# Interface edits in a nanobody designed against a bacterial HEPN domain protein

## The starting design

The starting design was a 119-residue nanobody (VHH) modelled against a bacterial HEPN domain protein. All structures and outcomes described here were computed, and none was tested at the bench.

Target sequence: MSEQVEKWLLKAEHDLIVARNESKIEGAPTDVICFHCQQAVEKYLKAFLTHHQVDMRRTHNIAELLTLCIEKDRDFEELKKRRIYELTIYAVQVRYPDDFYIPSPEETTEALTMAEYTRAFVMRKLS

Starting nanobody: QVQLVESGGGLVQAGGSLRLSCTASGRGFTVLLMAWFRQAPGKEREFLATVNGFNGRTYYMDSVKGRFTISRDKGKNTVYLQMDSLKPEDTAVYYCTAIAVDGDVSEYWGQGTQVTVSS

Folding the sequences together gives this model.
């Protein structure tokens, strides 16, 4: 596994650790938890693409990254069925204090599930 | 590019209702969120309500919860704001916003529509 792939995985792990820890705190900001879920998913996909030496410099969101992953390995259609690209909403929310979308507890749980599933999926593909 | 066009504003008596609409148009984009803001004279811009472009879940500020309803048209990039039990303090310019993807993620704003509530 290349040094660059390991860097992406480490950054993704850090995001997921933050999301998990915040989710255990009563009253924790759901928008921040979901943001880190989105960041983790994006970085896991980047780790896979880096491992396969895919040029991703023209990609800007999870949907574009996922399209490239599917072209490399059709099993990534499973992540599309789980709608992981919808996490992109949470990347925007934290940039604009006037643009409000506060995730519900149910949406927060779903974002965590998506991130955990993506982690397990990608780690299996890299093994 | 995405363009937002609002309509439905006007003059209404206190206690009355208005329905605002806003359509996002353009080529090759996907809407993530659509929202309504307002700005009263001399005040800061205020967020009112948002609808998730994927699952349709809505979120409201407490100040308008129960009186205003945000909704969307399935298959179209159109959002509505049904405003009931209007009060003079609801007088403002109402802005439609969208967060959309057309390669990059960008924020778009309409030009606004005036709502005036007379006592």

Residues are numbered sequentially along each chain, not by an antibody scheme. CDR2 made much of the initial contact. Binder N52 hydrogen-bonded to target Y101, N55 and R57 engaged target E107, and F54 lay against target Y85, E86 and I89. Binder F47, T50 and Y59 gathered around target F100, while L33 of CDR1 met target I89 and Y101. In CDR3, I99 rested on target V92, and G103 and D104 hydrogen-bonded to target H60.

Every edit was made in the binder, and each mutant was built on and compared with the best design so far.

## N52R

Binder N52, in CDR2, lay against target Y101 and hydrogen-bonded to it. Replacing it with arginine was predicted to destabilize the complex severely, and the edit was dropped. The mutant could not be placed reliably on the target. A long, charged side chain probably did not fit the space that the compact amide had occupied.

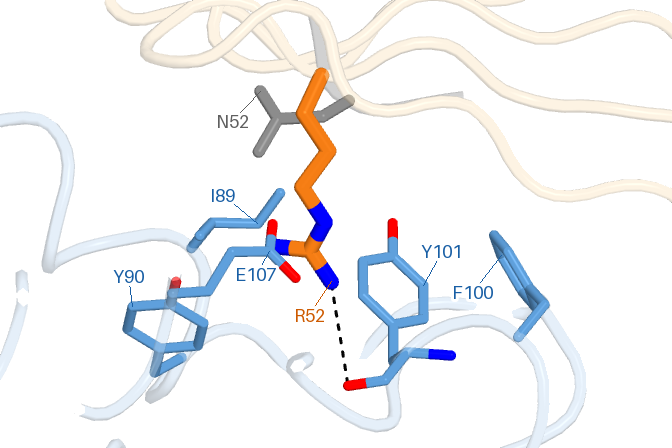
N52R is shown near target I89, Y101 and E107, with the old side chain in gray, the new one in orange and target residues in blue. These views use one predicted model apiece and draw its polar contacts as dashes; only those that persist from model to model count as bonds in the text.

## R57P

R57, also in CDR2, formed a salt bridge with target E107, hydrogen-bonded to the backbone of target I102 and touched target S104. The proline mutant scored far below the starting design and gave no dependable pose. Proline can supply neither the charge nor the hydrogen bond, and its ring restricts the backbone, so either effect may have contributed.

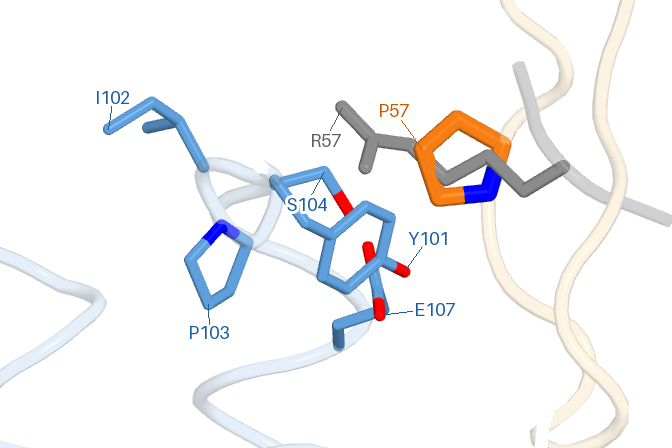
R57P is shown with target Y101, I102, S104 and E107.

## E107N

The binder's own E107, in CDR3, only grazed target Y96. Asparagine here was disfavored by the calculation, leaving the starting design in place. The mutant's pose was uncertain, a result that so marginal an original contact did not explain.

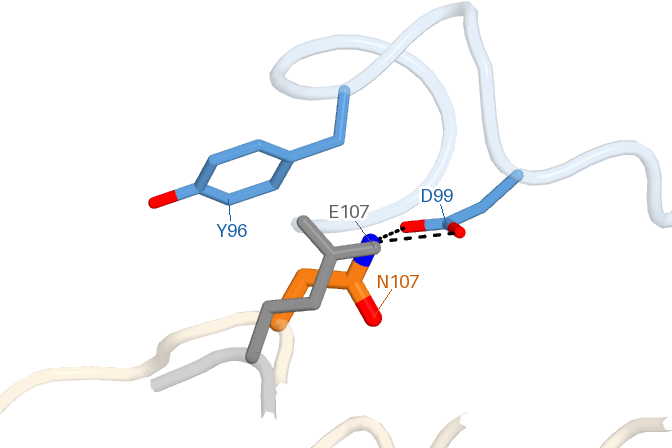
Binder edit E107N is shown beside target Y96 and D99.

## V105I

V105 in CDR3 made only glancing contact with target T88 and V92. Lengthening it to isoleucine was predicted to improve binding, and this mutant became the best design so far.

I105 settled against target T88, and its backbone hydrogen-bonded to target R95. Elsewhere, binder L33 gained contact with target V92, N52 with target I89, and framework F37 with target D99. The extra carbon probably filled a gap against the target helix and helped the surrounding residues sit closer.

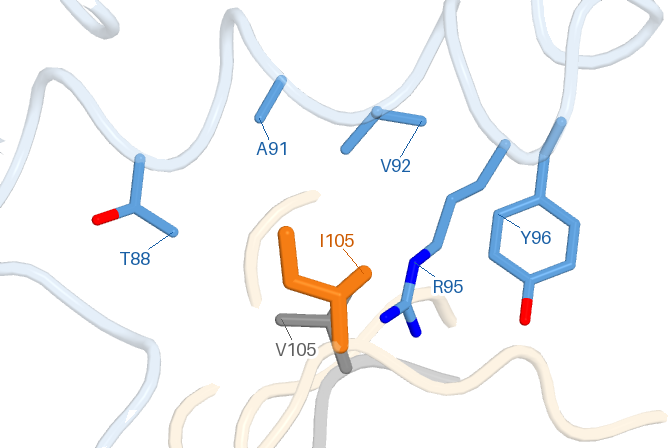
V105I is shown with target T88, A91, V92 and R95.

## N52R on the V105I background

With I105 present, binder N52 touched target I89 and Y101 and hydrogen-bonded to target Y101 and E107. Arginine was again computed to be highly unfavorable and was discarded. No reliable pose emerged, which suggested that the closer fit in CDR3 had done nothing to accommodate a long side chain here.

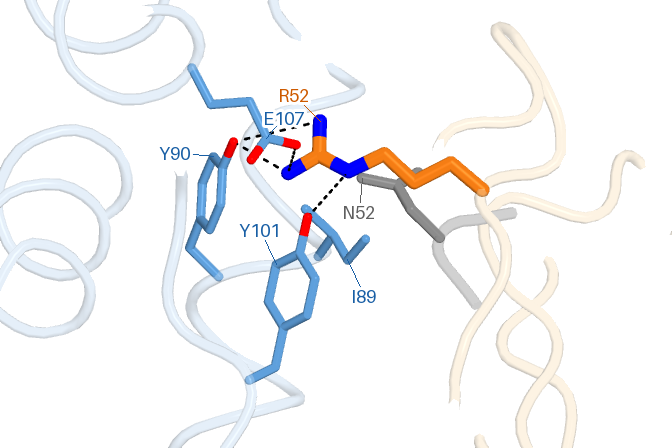
N52R is shown in the V105I background with target I89, Y90, Y101 and E107.

## N52F+N55T

This mutant changed two CDR2 asparagines: N52, which lay against target I89 and Y101, and N55, which shared target E107 with it as a hydrogen-bond partner. The pair was predicted to impair binding greatly and was not kept.

The model found no convincing placement. Phenylalanine is bulky and cannot reproduce the amide's hydrogen bonds, and threonine may have been too short to reach target E107. The separate effects of the edits could not be resolved.

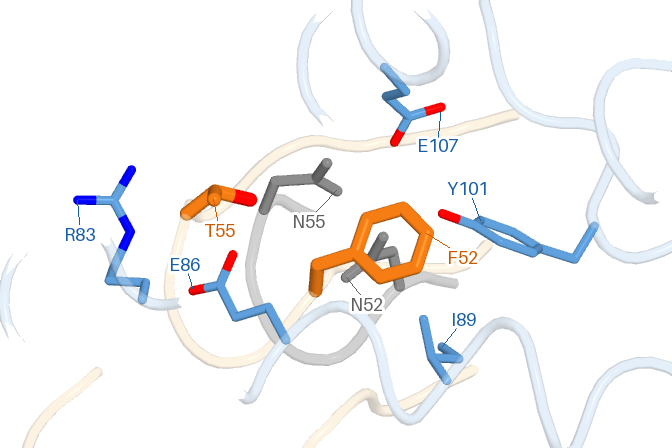
N52F+N55T is shown with target E86, I89, Y101 and E107.

## I99W

In the best design so far, I99 of CDR3 contacted target V92, Y96 and D99. Tryptophan at this position was predicted to stabilize the complex, and it was carried forward with I105.

W99 lay against target V92, Y96 and F100 and hydrogen-bonded to target Y96. Binder T50 gained a hydrogen bond to the backbone of target F100, binder E107 gained one to target Y96, and I105 reached target V92. F37 lost its contacts with target D98 and D99, and binder E107 no longer sat close to the like charge of target D99. The broad indole ring probably suited this partly aromatic patch, and relief of charge repulsion may also have helped.

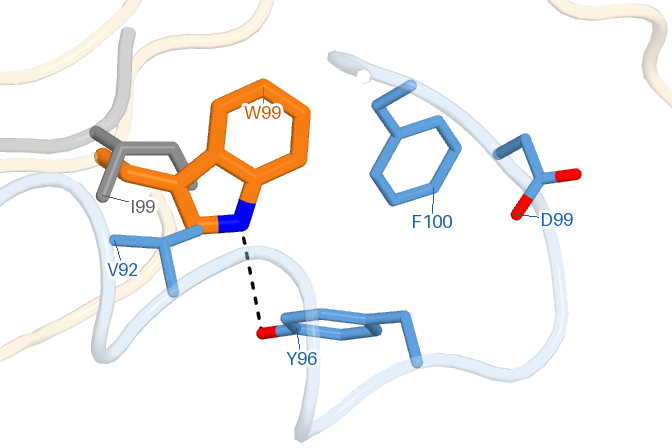
I99W is shown with target V92, Y96, D99 and F100.

## F54W

F54 of CDR2 rested against target Y85 and E86. The tryptophan mutant scored below the best design so far, so phenylalanine stayed. W54 touched the same target residues, while the hydrogen bond from binder N52 to target E107 disappeared. The larger ring seemed to disturb its polar neighbor without finding a new partner.

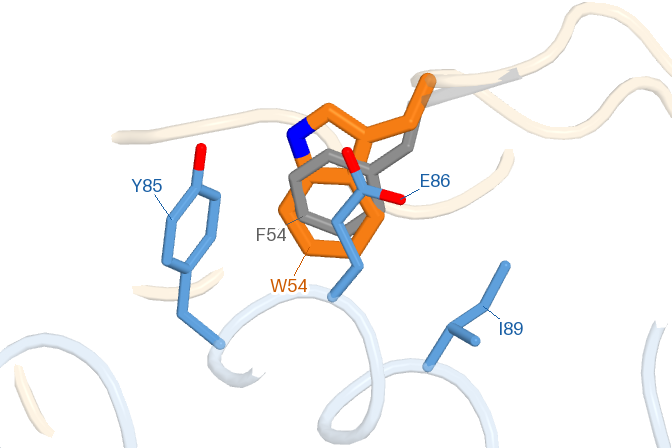
F54W is shown with target Y85, E86 and I89.

## D104N+E107G

These edits removed two acidic side chains from CDR3. D104 had been brushing target H60, and binder E107 lay against target Y96 and hydrogen-bonded to it. Together they were computed to be unfavorable, and neither was retained.

N104 made firmer contact with target H60, but G107 had no lasting partner, and I105 lost contact with target A91 and V92. Losing the glutamate may have loosened the loop, in keeping with the earlier E107N result, although D104N could also have contributed.

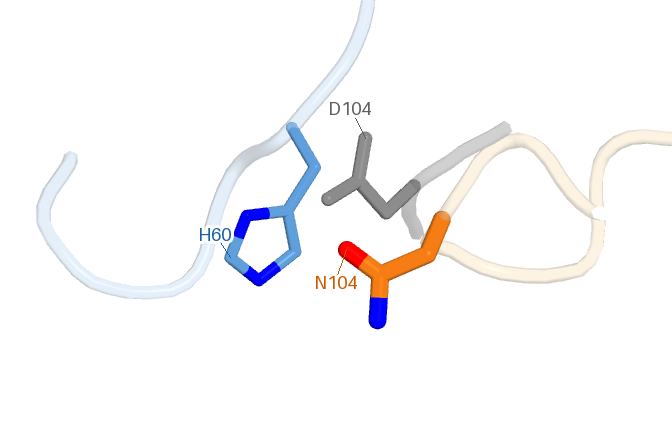
The D104N edit is shown beside target H60.

## N52M+G103Y

Binder N52 still bridged target Y101 and E107 and touched target I89, whereas G103 in CDR3 only skimmed target H60, N61 and E64. The calculation strongly disfavored the double mutant, and it was set aside.

Its pose could not be established. Methionine, like the other replacements at position 52, was larger than asparagine and lacked its amide, making it a plausible cause. The effect of tyrosine at 103 remained unknown.

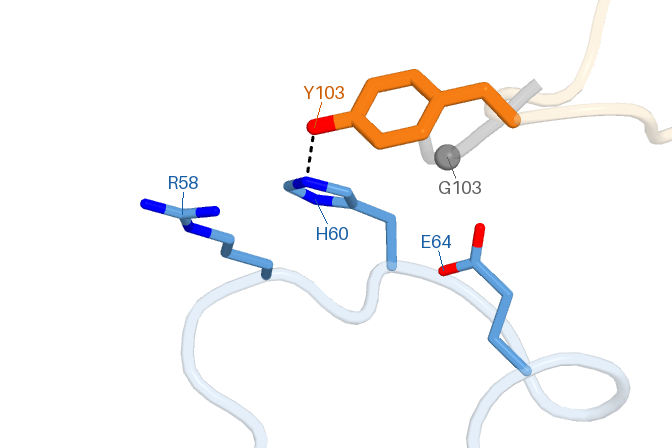
The G103Y edit is shown with target R58, H60 and E64.

## G53R

G53 in CDR2 had no persistent contact with the target. Arginine here was predicted to impair binding sharply and was rejected. R53 found no partner either, and the hydrogen bonds from binder N52 to target E107 and from W99 to target Y96 were lost. The effect was probably indirect, since glycine permits backbone angles that this loop may have needed.

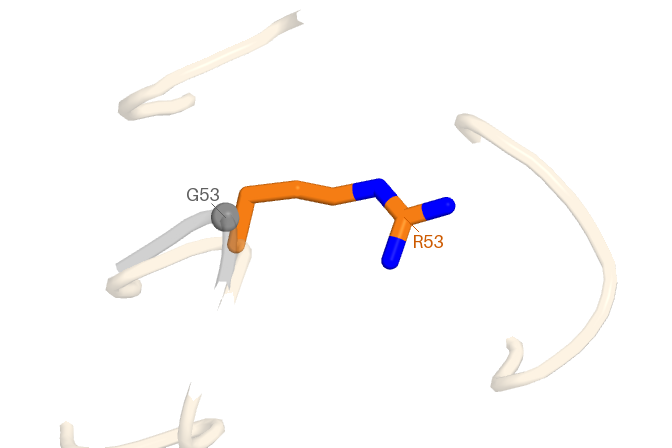
G53R is shown with no target residue near enough to be drawn.

## L32Y

L32 of CDR1 sat against target T88 and I89. With tyrosine in its place, the mutant scored far below the best design so far and was not pursued. Y32 kept those contacts, but binder V101 lost target N61 and I105 lost target A91. The bulkier ring may have pushed the adjacent CDR3 out of position.

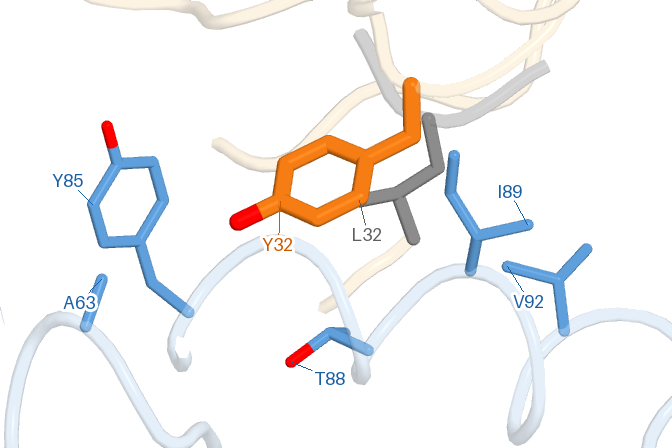
L32Y is shown with target Y85, T88, I89 and V92.

## I105R

By this stage, binder I105 nestled against target T88, A91 and V92. A large destabilization of the complex was predicted for arginine, so isoleucine remained. R105 held no stable contact with the target. Together with the valine comparison, this suggested that the largely nonpolar patch suited a hydrophobic side chain long enough to reach it and offered little to a charged one.

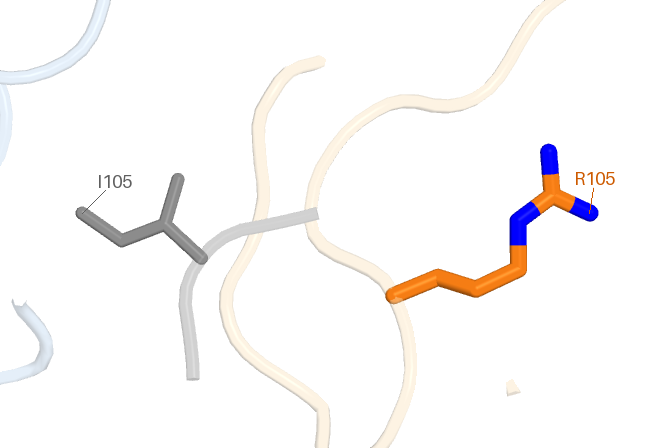
I105R is shown with the earlier binder superimposed on the new pose and no target residue within drawing range.

## L32N

This edit placed a polar amide at binder position 32, where leucine contacted target T88 and I89. It was computed to be very unfavorable, and leucine was kept. N32 made only faint contact with those residues, and I105 again lost target A91. Taken with L32Y, the result implied that the site depended on both the size and the nonpolar character of leucine.

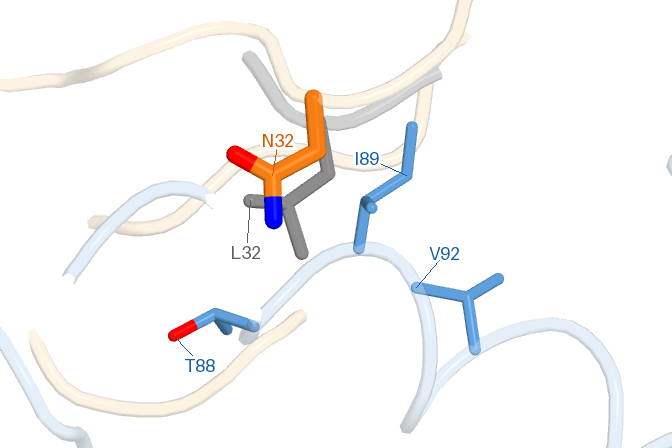
L32N is shown with target T88, I89 and V92.

## Y59I+G103H

Y59 in CDR2 lay along target F100, Y101 and I102, while G103 in CDR3 only lightly touched target H60, N61 and E64. The combination was favored by the calculation and became the best design so far.

H103 lay against target H60 and E64, hydrogen-bonded to E64, and reached target N61 through a backbone hydrogen bond. I59 kept target Y101 and I102 but gave up F100, and binder T50 lost its hydrogen bond to the F100 backbone. The histidine contacts offered a likely explanation, but neither edit was tried alone, so neither could be credited individually.

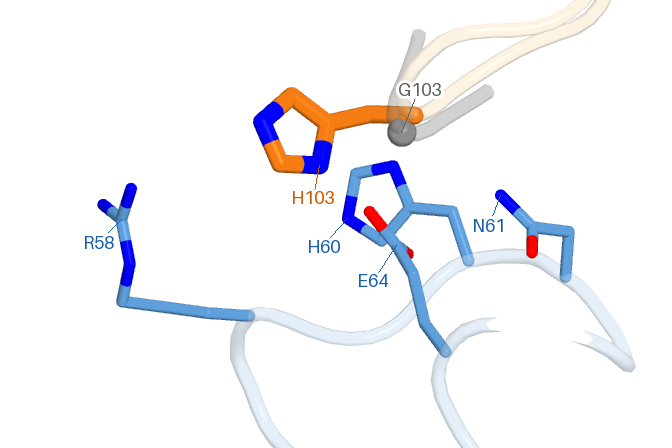
The G103H edit is shown with target R58, H60, N61 and E64.

## The resulting design

The best design overall carried Y59I+I99W+G103H+V105I. It scored far above the starting design, and its interface was predicted with confidence. The hydrogen bonds to target Y96 seen earlier were not among its contacts.

Final nanobody: QVQLVESGGGLVQAGGSLRLSCTASGRGFTVLLMAWFRQAPGKEREFLATVNGFNGRTIYMDSVKGRFTISRDKGKNTVYLQMDSLKPEDTAVYYCTAWAVDHDISEYWGQGTQVTVSS

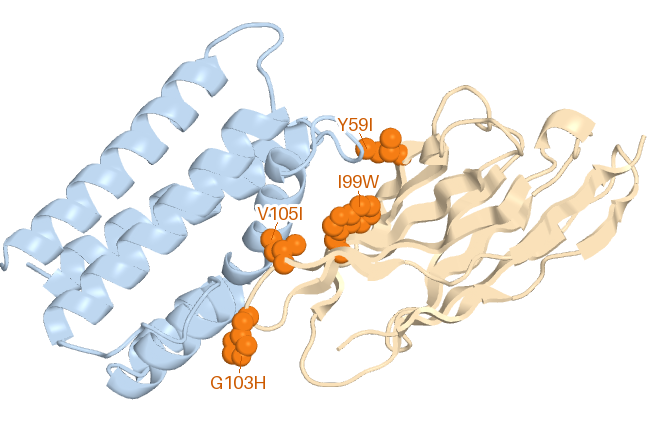
The whole final complex is shown with the target in pale blue, the binder in pale orange and side chains that differ from the start as orange spheres.

## What the predictions favor against this target

The helical patch formed by target T88, I89, A91 and V92 called for well-fitted aliphatic side chains, supplied by binder L32, L33 and I105. Beside it, target V92 and F100 favored the broad ring of binder W99, with F47 and T50 also covering F100.

Target Y101, the I102 backbone and E107 were served by a polar CDR2 network: a compact amide at binder 52, another at 55, and a positively charged donor at 57. Binder F54 and I59 flanked this network. At target H60, N61 and E64, the favored design used hydrogen-bonding H103 and D104, although H103 was supported only in combination with I59.

The predictions argue against larger side chains at binder 52 and 54, arginine at 53 or 105, proline at 57, and tyrosine or asparagine at 32. They also favor keeping binder G53 and E107, which made little or no contact in the final model but fared worse when replaced.